The target is a tyrosine-protein phosphatase domain-containing protein from Cryptophyceae.

Target sequence: MAAKVVPPFRFAIVEVGVYRGAYPTLKNFAFLKSLHLKTMISLIPETPTNDLEDFCAMEGIQHIHHMVEKRKDDLTITVKDVVSILSTIVRSSQLPIYVHCLDGSEVTGLVFACLRRLQAWHYECIVNEFCRYARSGEISSAGV

Starting nanobody, numbered sequentially along the chain: EVQLVESGGGLVQAGGSLRLSCVASGISIKFDELAWYRQPPGNERDWVATIGLRETLYADSVKGRFTVSRDNAKNTLYLQMNSLEPEDTATYYCWDNDNEIWGQGTLVTVSS

Predicted complex (target, then binder):
Amino acid sequence: MAAKVVPPFRFAIVEVGVYRGAYPTLKNFAFLKSLHLKTMISLIPETPTNDLEDFCAMEGIQHIHHMVEKRKDDLTITVKDVVSILSTIVRSSQLPIYVHCLDGSEVTGLVFACLRRLQAWHYECIVNEFCRYARSGEISSAGV
Amino acid sequence: EVQLVESGGGLVQAGGSLRLSCVASGISIKFDELAWYRQPPGNERDWVATIGLRETLYADSVKGRFTVSRDNAKNTLYLQMNSLEPEDTATYYCWDNDNEIWGQGTLVTVSS
Repeated sequence: MAAKVVPPFRFAIVEVGVYRGAYPTLKNFAFLKSLHLKTMISLIPETPTNDLEDFCAMEGIQHIHHMVEKRKDDLTITVKDVVSILSTIVRSSQLPIYVHCLDGSEVTGLVFACLRRLQAWHYECIVNEFCRYARSGEISSAGV
Repeated sequence: EVQLVESGGGLVQAGGSLRLSCVASGISIKFDELAWYRQPPGNERDWVATIGLRETLYADSVKGRFTVSRDNAKNTLYLQMNSLEPEDTATYYCWDNDNEIWGQGTLVTVSS
């Protein structure tokens, strides 16, 4: 049986060639391959698993890992991390790109809220986008 | 009540064309990320296509044959299916990613 084509949990299109979602599992690799990714950014506390690293190597995807974990009321992501991530996202030579964390919610959501501030989105639009993917539906005190 | 209602399914010969519609009520789909999925008989749902505000993505199996579009004035998502093959036989569902709502499905049968 051919592998089913299943998007990662909370997969979404942010911009042309800019995608977000949860940590991809084996069942998601056929979908991710169809995107022809140049770059993947993992925003997770642990080193990415061997199957994800092997997938990226096989597909020629540049795999970038930022050690980020969600704590009770904040995230461990630094300004330097955010600047690096956003600098990658805005470079056309790095696209198409998939940016993910574990569940595709708050950590990934913070990065894209920051992108929307750079794009001069109105605050309510940023909040609405963030809440679409957040479990609570509200921005934490550590948010934008 | 918020719902998505698909229509336009039916029996068609291989090589034929069919257009599916998904009409939304109780919500506006104007700014939503929407998708088509299909469930072949006895199998799980597979992704077909996604339409966002900036980009449209297609599964490799349908690329070049299927076209997704939306008509915001009619609050309707479309799937134009050309060059249909028996392997396209399935129940087709629309999905609103923003509201996390499925339609009830419409059956497409492609005869050889």

All structures here are computed, and each binding outcome is a prediction from the modeled interface, not a measurement.

## Mutant 1: positions 33, 57 and 98

The nanobody receives p.Glu33Leu, p.Leu57Ile and p.Asp98Asn. Its Glu33 (CDR1) lies against target Ala12 and Ile13, hydrogen-bonding to the Ile13 backbone. Leu57 (CDR2) sits among target Phe11, Ile13, Tyr19 and Leu35, and Asp98 (CDR3) forms a salt bridge with target Arg132.

The mutant is predicted to bind far worse than its parent, the starting design. No reliable pose emerges. Leucine's side chain cannot make the hydrogen bond at 33, but any of the mutations could contribute.

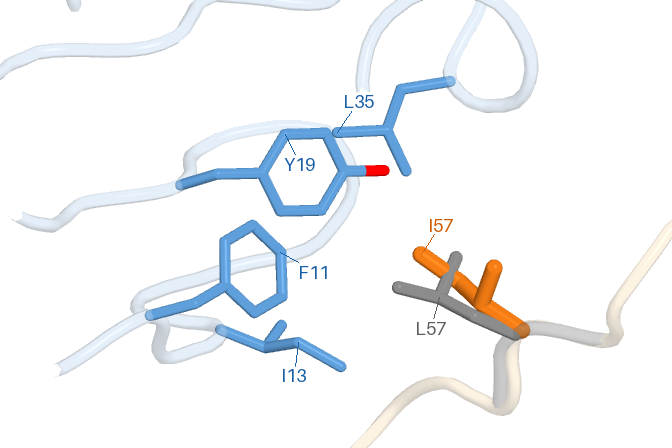
Mutation p.Leu57Ile is overlaid on the parent's pose, with the old side chain gray, the new one orange, and target Phe11, Ile13, Tyr19 and Leu35 blue. The close-ups each come from a single predicted structure, whose polar contacts are dashed; the discussion ignores those that don't recur across predictions.

## Mutant 2: positions 54, 57 and 97

Here p.Arg54Asn removes a CDR2 salt bridge to target Glu15, p.Leu57Phe enlarges the residue facing the hydrophobic patch, and p.Asn97Gly removes a CDR3 side chain hydrogen-bonded to the target's Phe11 backbone.

Predicted affinity is much lower, so the starting design remains the parent. The nanobody cannot be placed confidently; crowding at 57 and lost polar contacts are both plausible causes.

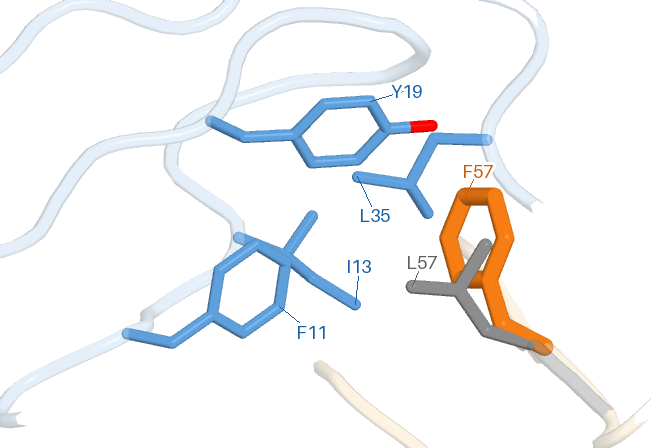
Mutation p.Leu57Phe is overlaid on the parent's pose beside target Phe11, Ile13, Tyr19 and Leu35.

## Mutant 3: positions 33, 52 and 98

This mutant combines p.Glu33Asn, p.Gly52Ala and p.Asp98Pro. In the parent, Glu33 contacts target Ala12 and Ile13, Gly52 (CDR2) grazes that same isoleucine, and Asp98 pairs with target Arg132.

The combination is predicted to stabilize the complex and becomes the parent. Asn33 preserves the glutamate's contacts, Ala52 rests on target Ile13, and Pro98 lies against target Arg132 and Tyr133. Binder Asp32 takes over the Arg132 salt bridge, and Glu100 reaches target Phe9. Meanwhile, binder Arg54 loses its salt bridge, and Glu44 and Leu57 lose their packing against target Lys4 and Tyr19, respectively. The new packing may outweigh these losses, though no single mutation can be credited.

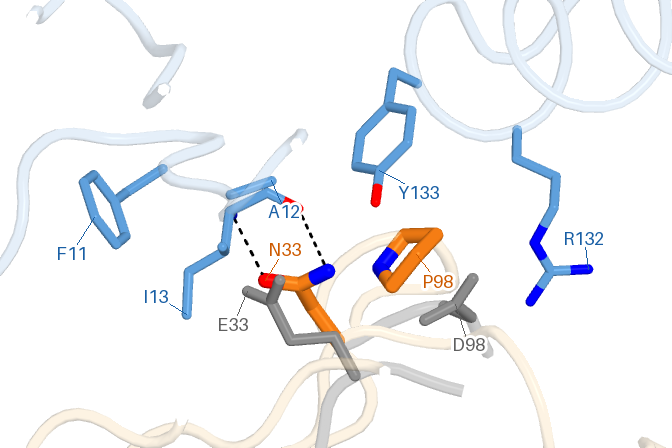
Mutations p.Glu33Asn and p.Asp98Pro appear with target Phe11, Ala12, Ile13, Arg132 and Tyr133.

## Mutant 4: positions 31 and 53

Mutations p.Phe31Asn (CDR1) and p.Leu53Glu (CDR2) replace hydrophobic binder residues that make no consistent target contact.

The predicted effect is positive, and both are carried forward. Asn31 only brushes target Arg132 and Glu53 finds no steady partner, so the contacts do not explain the gain.

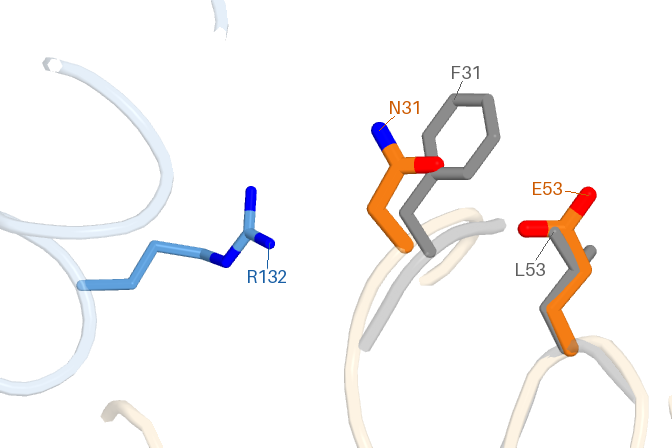
Mutations p.Phe31Asn and p.Leu53Glu are shown with target Arg132.

## Mutant 5: position 57

In this parent, Leu57 touches target Phe11, Ile13, Tyr19 and Leu35, and p.Leu57Arg is the only change.

It is predicted to diminish binding sharply, and the parent stays. No dependable pose results, probably because a long, charged side chain is costly to bury among hydrophobic residues.

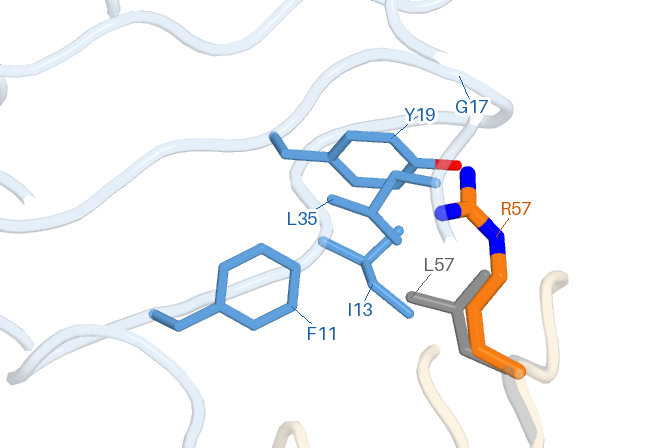
Mutation p.Leu57Arg is superimposed on the parent's pose near target Phe11, Ile13, Tyr19 and Leu35.

## Mutant 6: position 33

With p.Asn33Asp, a carboxylate replaces the amide that lies against target Ala12 and Ile13 and bonds to the Ile13 backbone.

Predicted affinity is far lower, and the mutation is dropped. Asp33 retains the hydrogen bond and the Ala12 contact but loses its packing against Ile13. New backbone-mediated hydrogen bonds, from binder Asn31 to target Arg132 and binder Asp46 to target Val5, do not compensate. Desolvating a charge here is probably expensive; the original, longer glutamate may have had more freedom to position its charge.

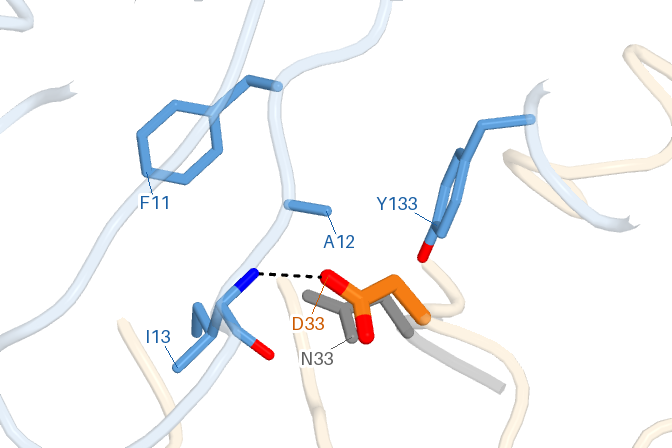
Mutation p.Asn33Asp is drawn with target Phe11, Ala12, Ile13 and Tyr133.

## Mutant 7: positions 31, 54 and 98

Next come p.Asn31Leu, p.Arg54Pro and p.Pro98Val. Binder Asn31 and Arg54 only skim target Arg132 and Val16, respectively, while Pro98 rests against target Arg132 and Tyr133.

This mutant is predicted to bind much worse than the parent and is set aside. Its pose is uncertain. Proline restricts the backbone, so adding one to CDR2 and removing one from CDR3 could reshape both loops.

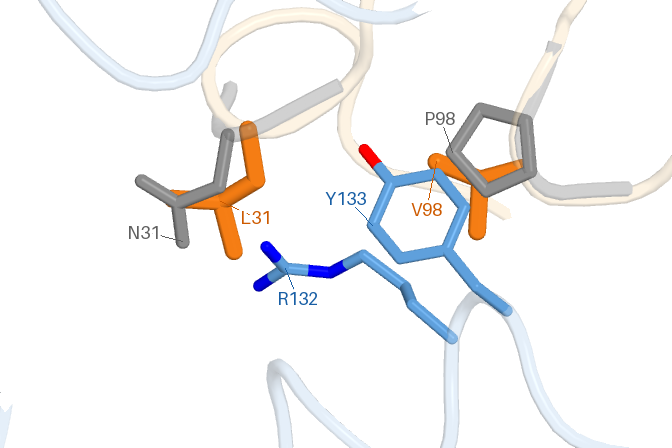
Mutations p.Pro98Val and p.Asn31Leu appear beside target Arg132 and Tyr133.

## Mutant 8: positions 33, 50 and 55

Mutations p.Asn33Phe, p.Thr50Leu and p.Glu55Phe make polar positions hydrophobic. Asn33 bonds to the target's Ile13 backbone, and Thr50 (CDR2) lightly touches that residue. Glu55 (CDR2) lies across target Ile13, Val16 and Tyr19, hydrogen-bonding to Tyr19 and the Gly17 backbone.

The predicted effect is strongly negative, leaving the parent unchanged. There is no convincing pose, and both added bulk and lost hydrogen bonds may be responsible.

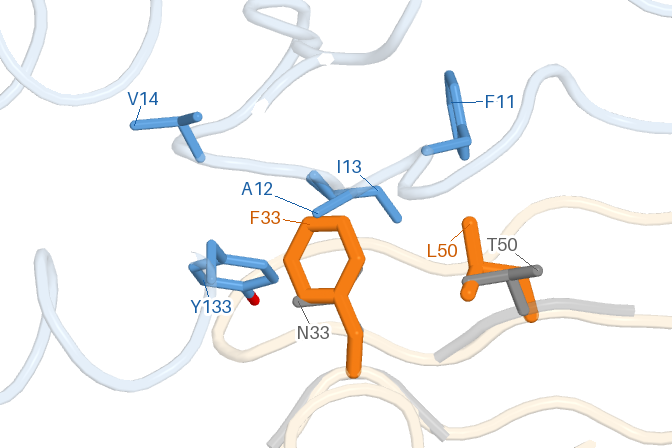
Mutations p.Asn33Phe and p.Thr50Leu are overlaid on the parent's pose with target Phe11 through Val14 and Tyr133.

## Mutant 9: positions 50, 52 and 57

In CDR2, p.Thr50Ser, p.Ala52Asn and p.Leu57Ala alter the residues around target Ile13. Thr50 grazes it, Ala52 rests on it, and Leu57 covers it and the adjoining hydrophobic patch.

Together they are predicted to destabilize the complex severely, and none is kept. The model finds no reliable placement, perhaps because smaller or more polar side chains leave the patch poorly covered.

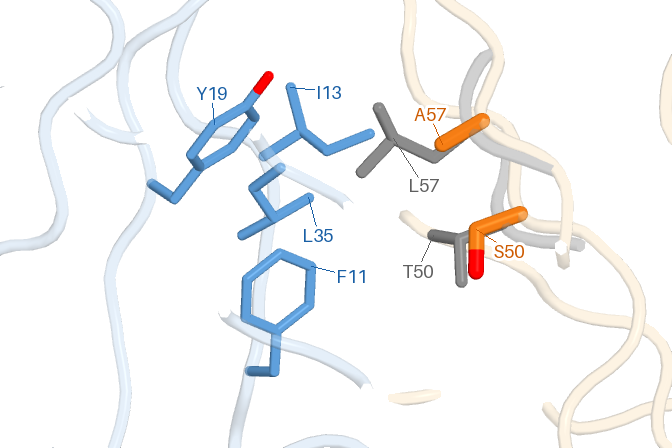
Mutations p.Leu57Ala and p.Thr50Ser are superimposed on the parent's pose near target Phe11, Ile13, Tyr19 and Leu35.

## Mutant 10: position 98

Mutation p.Pro98Ser removes the ring that sits against target Arg132 and Tyr133.

Predicted affinity is lower, so proline stays. Ser98 still touches Arg132 but loses Tyr133, while binder Asp46 gains a hydrogen bond to the target's Val5 backbone. Proline's contact with the tyrosine, and possibly its rigidity, appear useful.

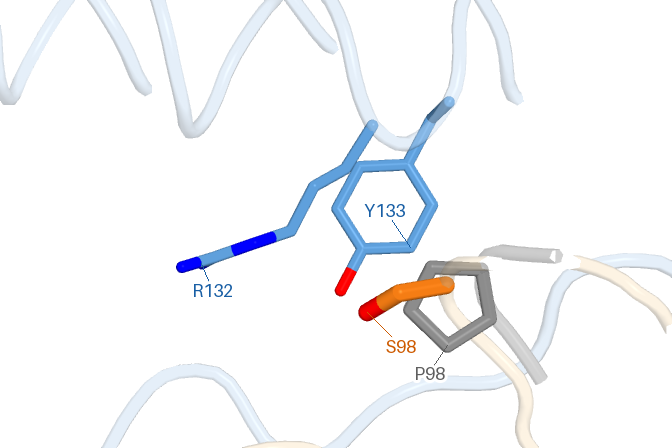
Mutation p.Pro98Ser is shown with target Arg132 and Tyr133.

## Mutant 11: position 31

With p.Asn31Val, a binder residue that only brushes target Arg132 becomes hydrophobic.

Predicted binding is essentially unchanged, and the parent keeps Asn31. Val31 makes fuller contact with the arginine, which suggests that extra packing here is worth little.

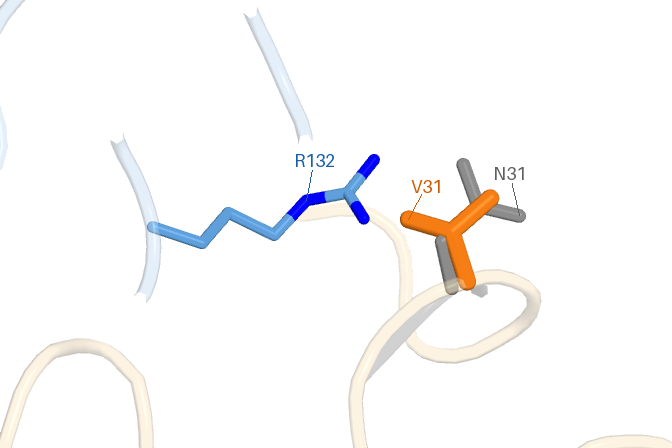
Mutation p.Asn31Val appears next to target Arg132.

## Mutant 12: position 97

Mutation p.Asn97Val replaces the CDR3 amide that hydrogen-bonds to the target's Phe11 backbone.

It is predicted to boost binding, and this mutant becomes the parent. Val97 lightly touches target Phe11, Ala12 and Tyr133, and binder Asn99 gains a backbone hydrogen bond with target Arg135. The old bond may not have repaid its desolvation cost, or valine may settle the loop more favorably.

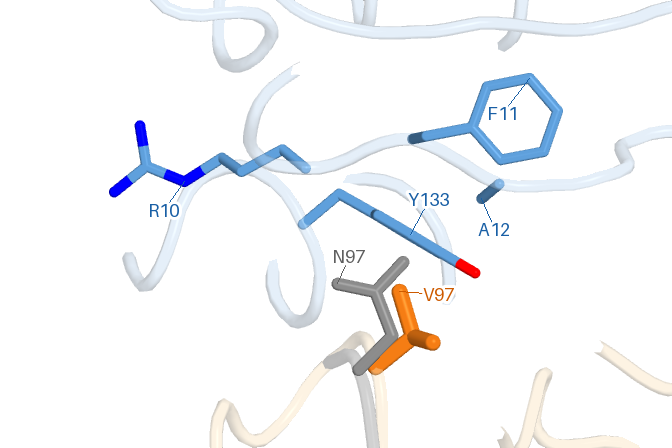
Mutation p.Asn97Val is drawn with target Arg10, Phe11, Ala12 and Tyr133.

## Mutant 13: position 55

Binder Glu55 lies along target Ile13, Val16 and Tyr19 and bonds to Gly17 and Tyr19; p.Glu55His puts an imidazole there.

The mutant is predicted to bind far worse and is discarded. No trustworthy pose remains. Histidine probably cannot reproduce the reach and hydrogen-bonding geometry of glutamate.

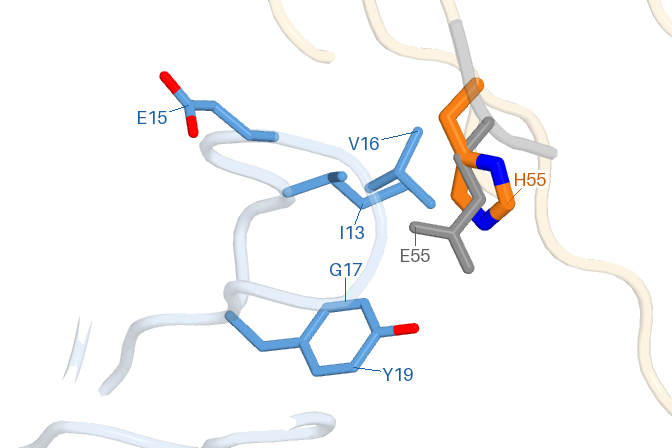
Mutation p.Glu55His is shown with target Ile13, Glu15, Val16, Gly17 and Tyr19.

## Mutant 14: positions 57 and 97

Both p.Leu57Met and p.Val97Ile preserve hydrophobic character. Leu57 now contacts target Phe11, Ile13 and Leu35, while Val97 skims target Phe11, Ala12 and Tyr133.

Predicted affinity is much lower than the parent's, so neither is retained. The binding pose is unresolved. Shape seems to matter at one or both sites, but their effects cannot be separated.

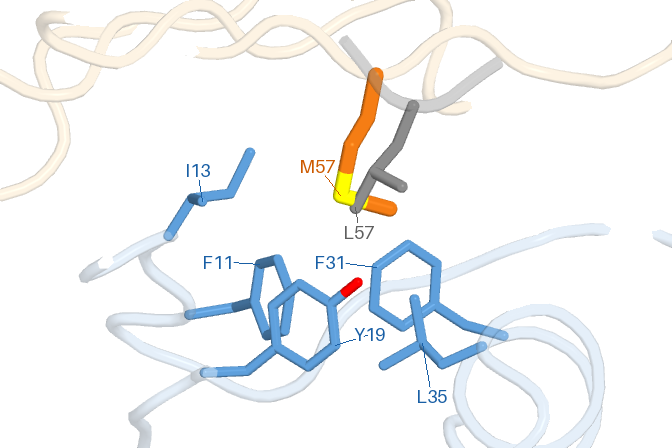
Mutation p.Leu57Met appears among target Phe11, Ile13, Tyr19, Phe31 and Leu35.

## Mutant 15: positions 97 and 100

In CDR3, p.Val97Phe enlarges the residue grazing target Phe11, Ala12 and Tyr133, and p.Glu100Gln neutralizes what is now a salt-bridge partner of target Arg10.

The pair is predicted to destabilize the complex greatly, and the parent stands. Phe97 leans on target Arg10 and Tyr133, while Gln100 merely brushes target Arg135. Binder Asn99 loses its bond to Arg135, and framework Glu44 trades a salt bridge with target Lys4 for a backbone hydrogen bond. Lost charge pairing and a displaced loop could both contribute.

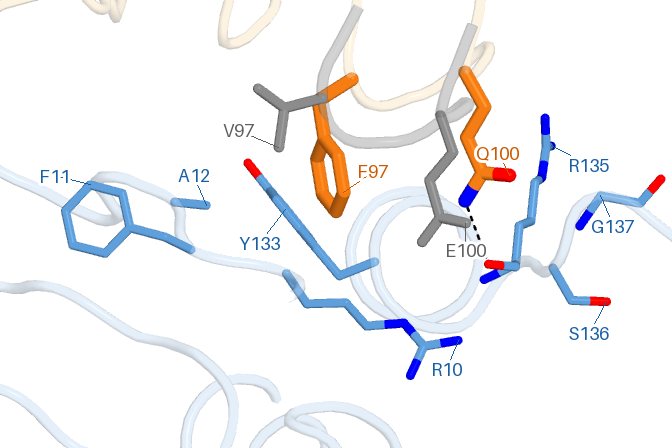
Mutations p.Glu100Gln and p.Val97Phe are drawn with target residues including Arg10, Phe11, Tyr133 and Arg135.

## Mutant 16: positions 54 and 96

Mutations p.Arg54Tyr and p.Asp96Glu (CDR3) change residues in marginal contact with target Val16 and Arg132, respectively.

The predicted effect is negative, and neither is carried forward. Tyr54 still only grazes Val16, and Glu96 has no steady partner. Binder Val97 and Glu100 gain packing against target Arg10 and Phe9, respectively, but Asn99 loses its bond to target Arg135, possibly reflecting an unfavorable CDR3 shift.

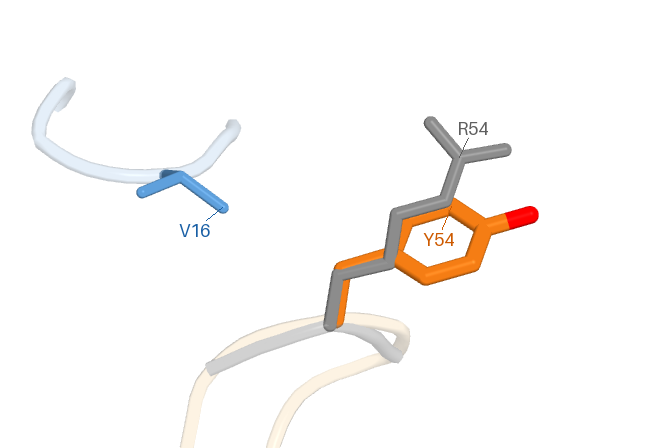
Mutation p.Arg54Tyr is shown beside target Val16.

## Mutant 17: position 33

On its own, p.Asn33Leu replaces the amide that touches target Ala12 and Ile13 and bonds to the Ile13 backbone.

It is predicted to diminish binding drastically, so Asn33 stays. The model cannot place the mutant reliably. Leucine is not much larger, which points to the missing hydrogen bond as a likely cause.

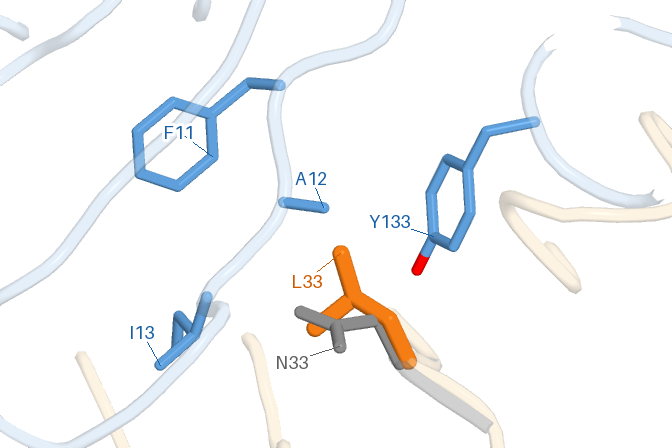
Mutation p.Asn33Leu is overlaid on the parent's pose with target Phe11, Ala12, Ile13 and Tyr133.

## What the predictions favor

Mutant 12 is the best design overall, carrying p.Phe31Asn, p.Glu33Asn, p.Gly52Ala, p.Leu53Glu, p.Asn97Val and p.Asp98Pro. It is predicted to bind far better than the starting nanobody, with a moderately confident modeled interface.

Final sequence: EVQLVESGGGLVQAGGSLRLSCVASGISIKNDNLAWYRQPPGNERDWVATIAERETLYADSVKGRFTVSRDNAKNTLYLQMNSLEPEDTATYYCWDVPNEIWGQGTLVTVSS

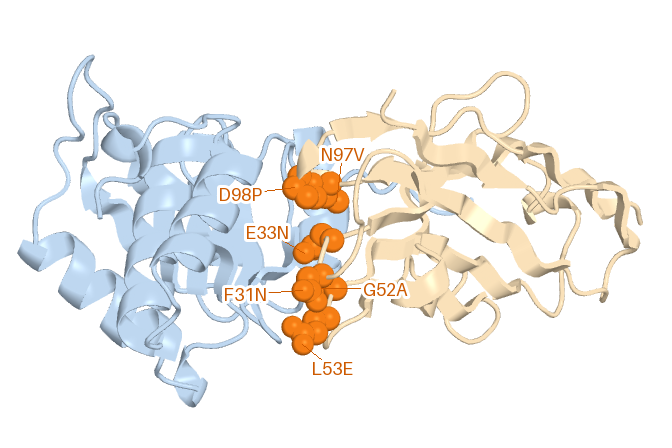
The final complex shows the target in pale blue and the binder in pale orange, with side chains that differ from the start as orange spheres.

The predictions favor a binder that fits closely around target Ile13. Binder Thr50, Ala52 and Leu57 cover it, with the leucine also meeting target Phe11 and Leu35. Nearby, polar side chains are preferred: a neutral amide at 33 for the target's Ile13 backbone, and glutamate at 55 for target Gly17 and Tyr19.

In CDR3, the models favor valine at 97 and proline at 98 beside target Tyr133, with Asn99 bonding to target Arg135. Acidic binder residues Asp32, Glu44 and Glu100 pair with target Arg132, Lys4 and Arg10, respectively, though none is tested alone. Framework Trp47, never mutated, rests on target Val5, Pro7 and Phe31 and makes a backbone hydrogen bond with Val5.

The predictions argue most directly against aspartate or leucine at 33, histidine at 55, arginine at 57 and serine at 98. Other replacements of Leu57, and larger hydrophobic residues in place of Val97, also warrant caution, although that evidence comes only from combined mutations.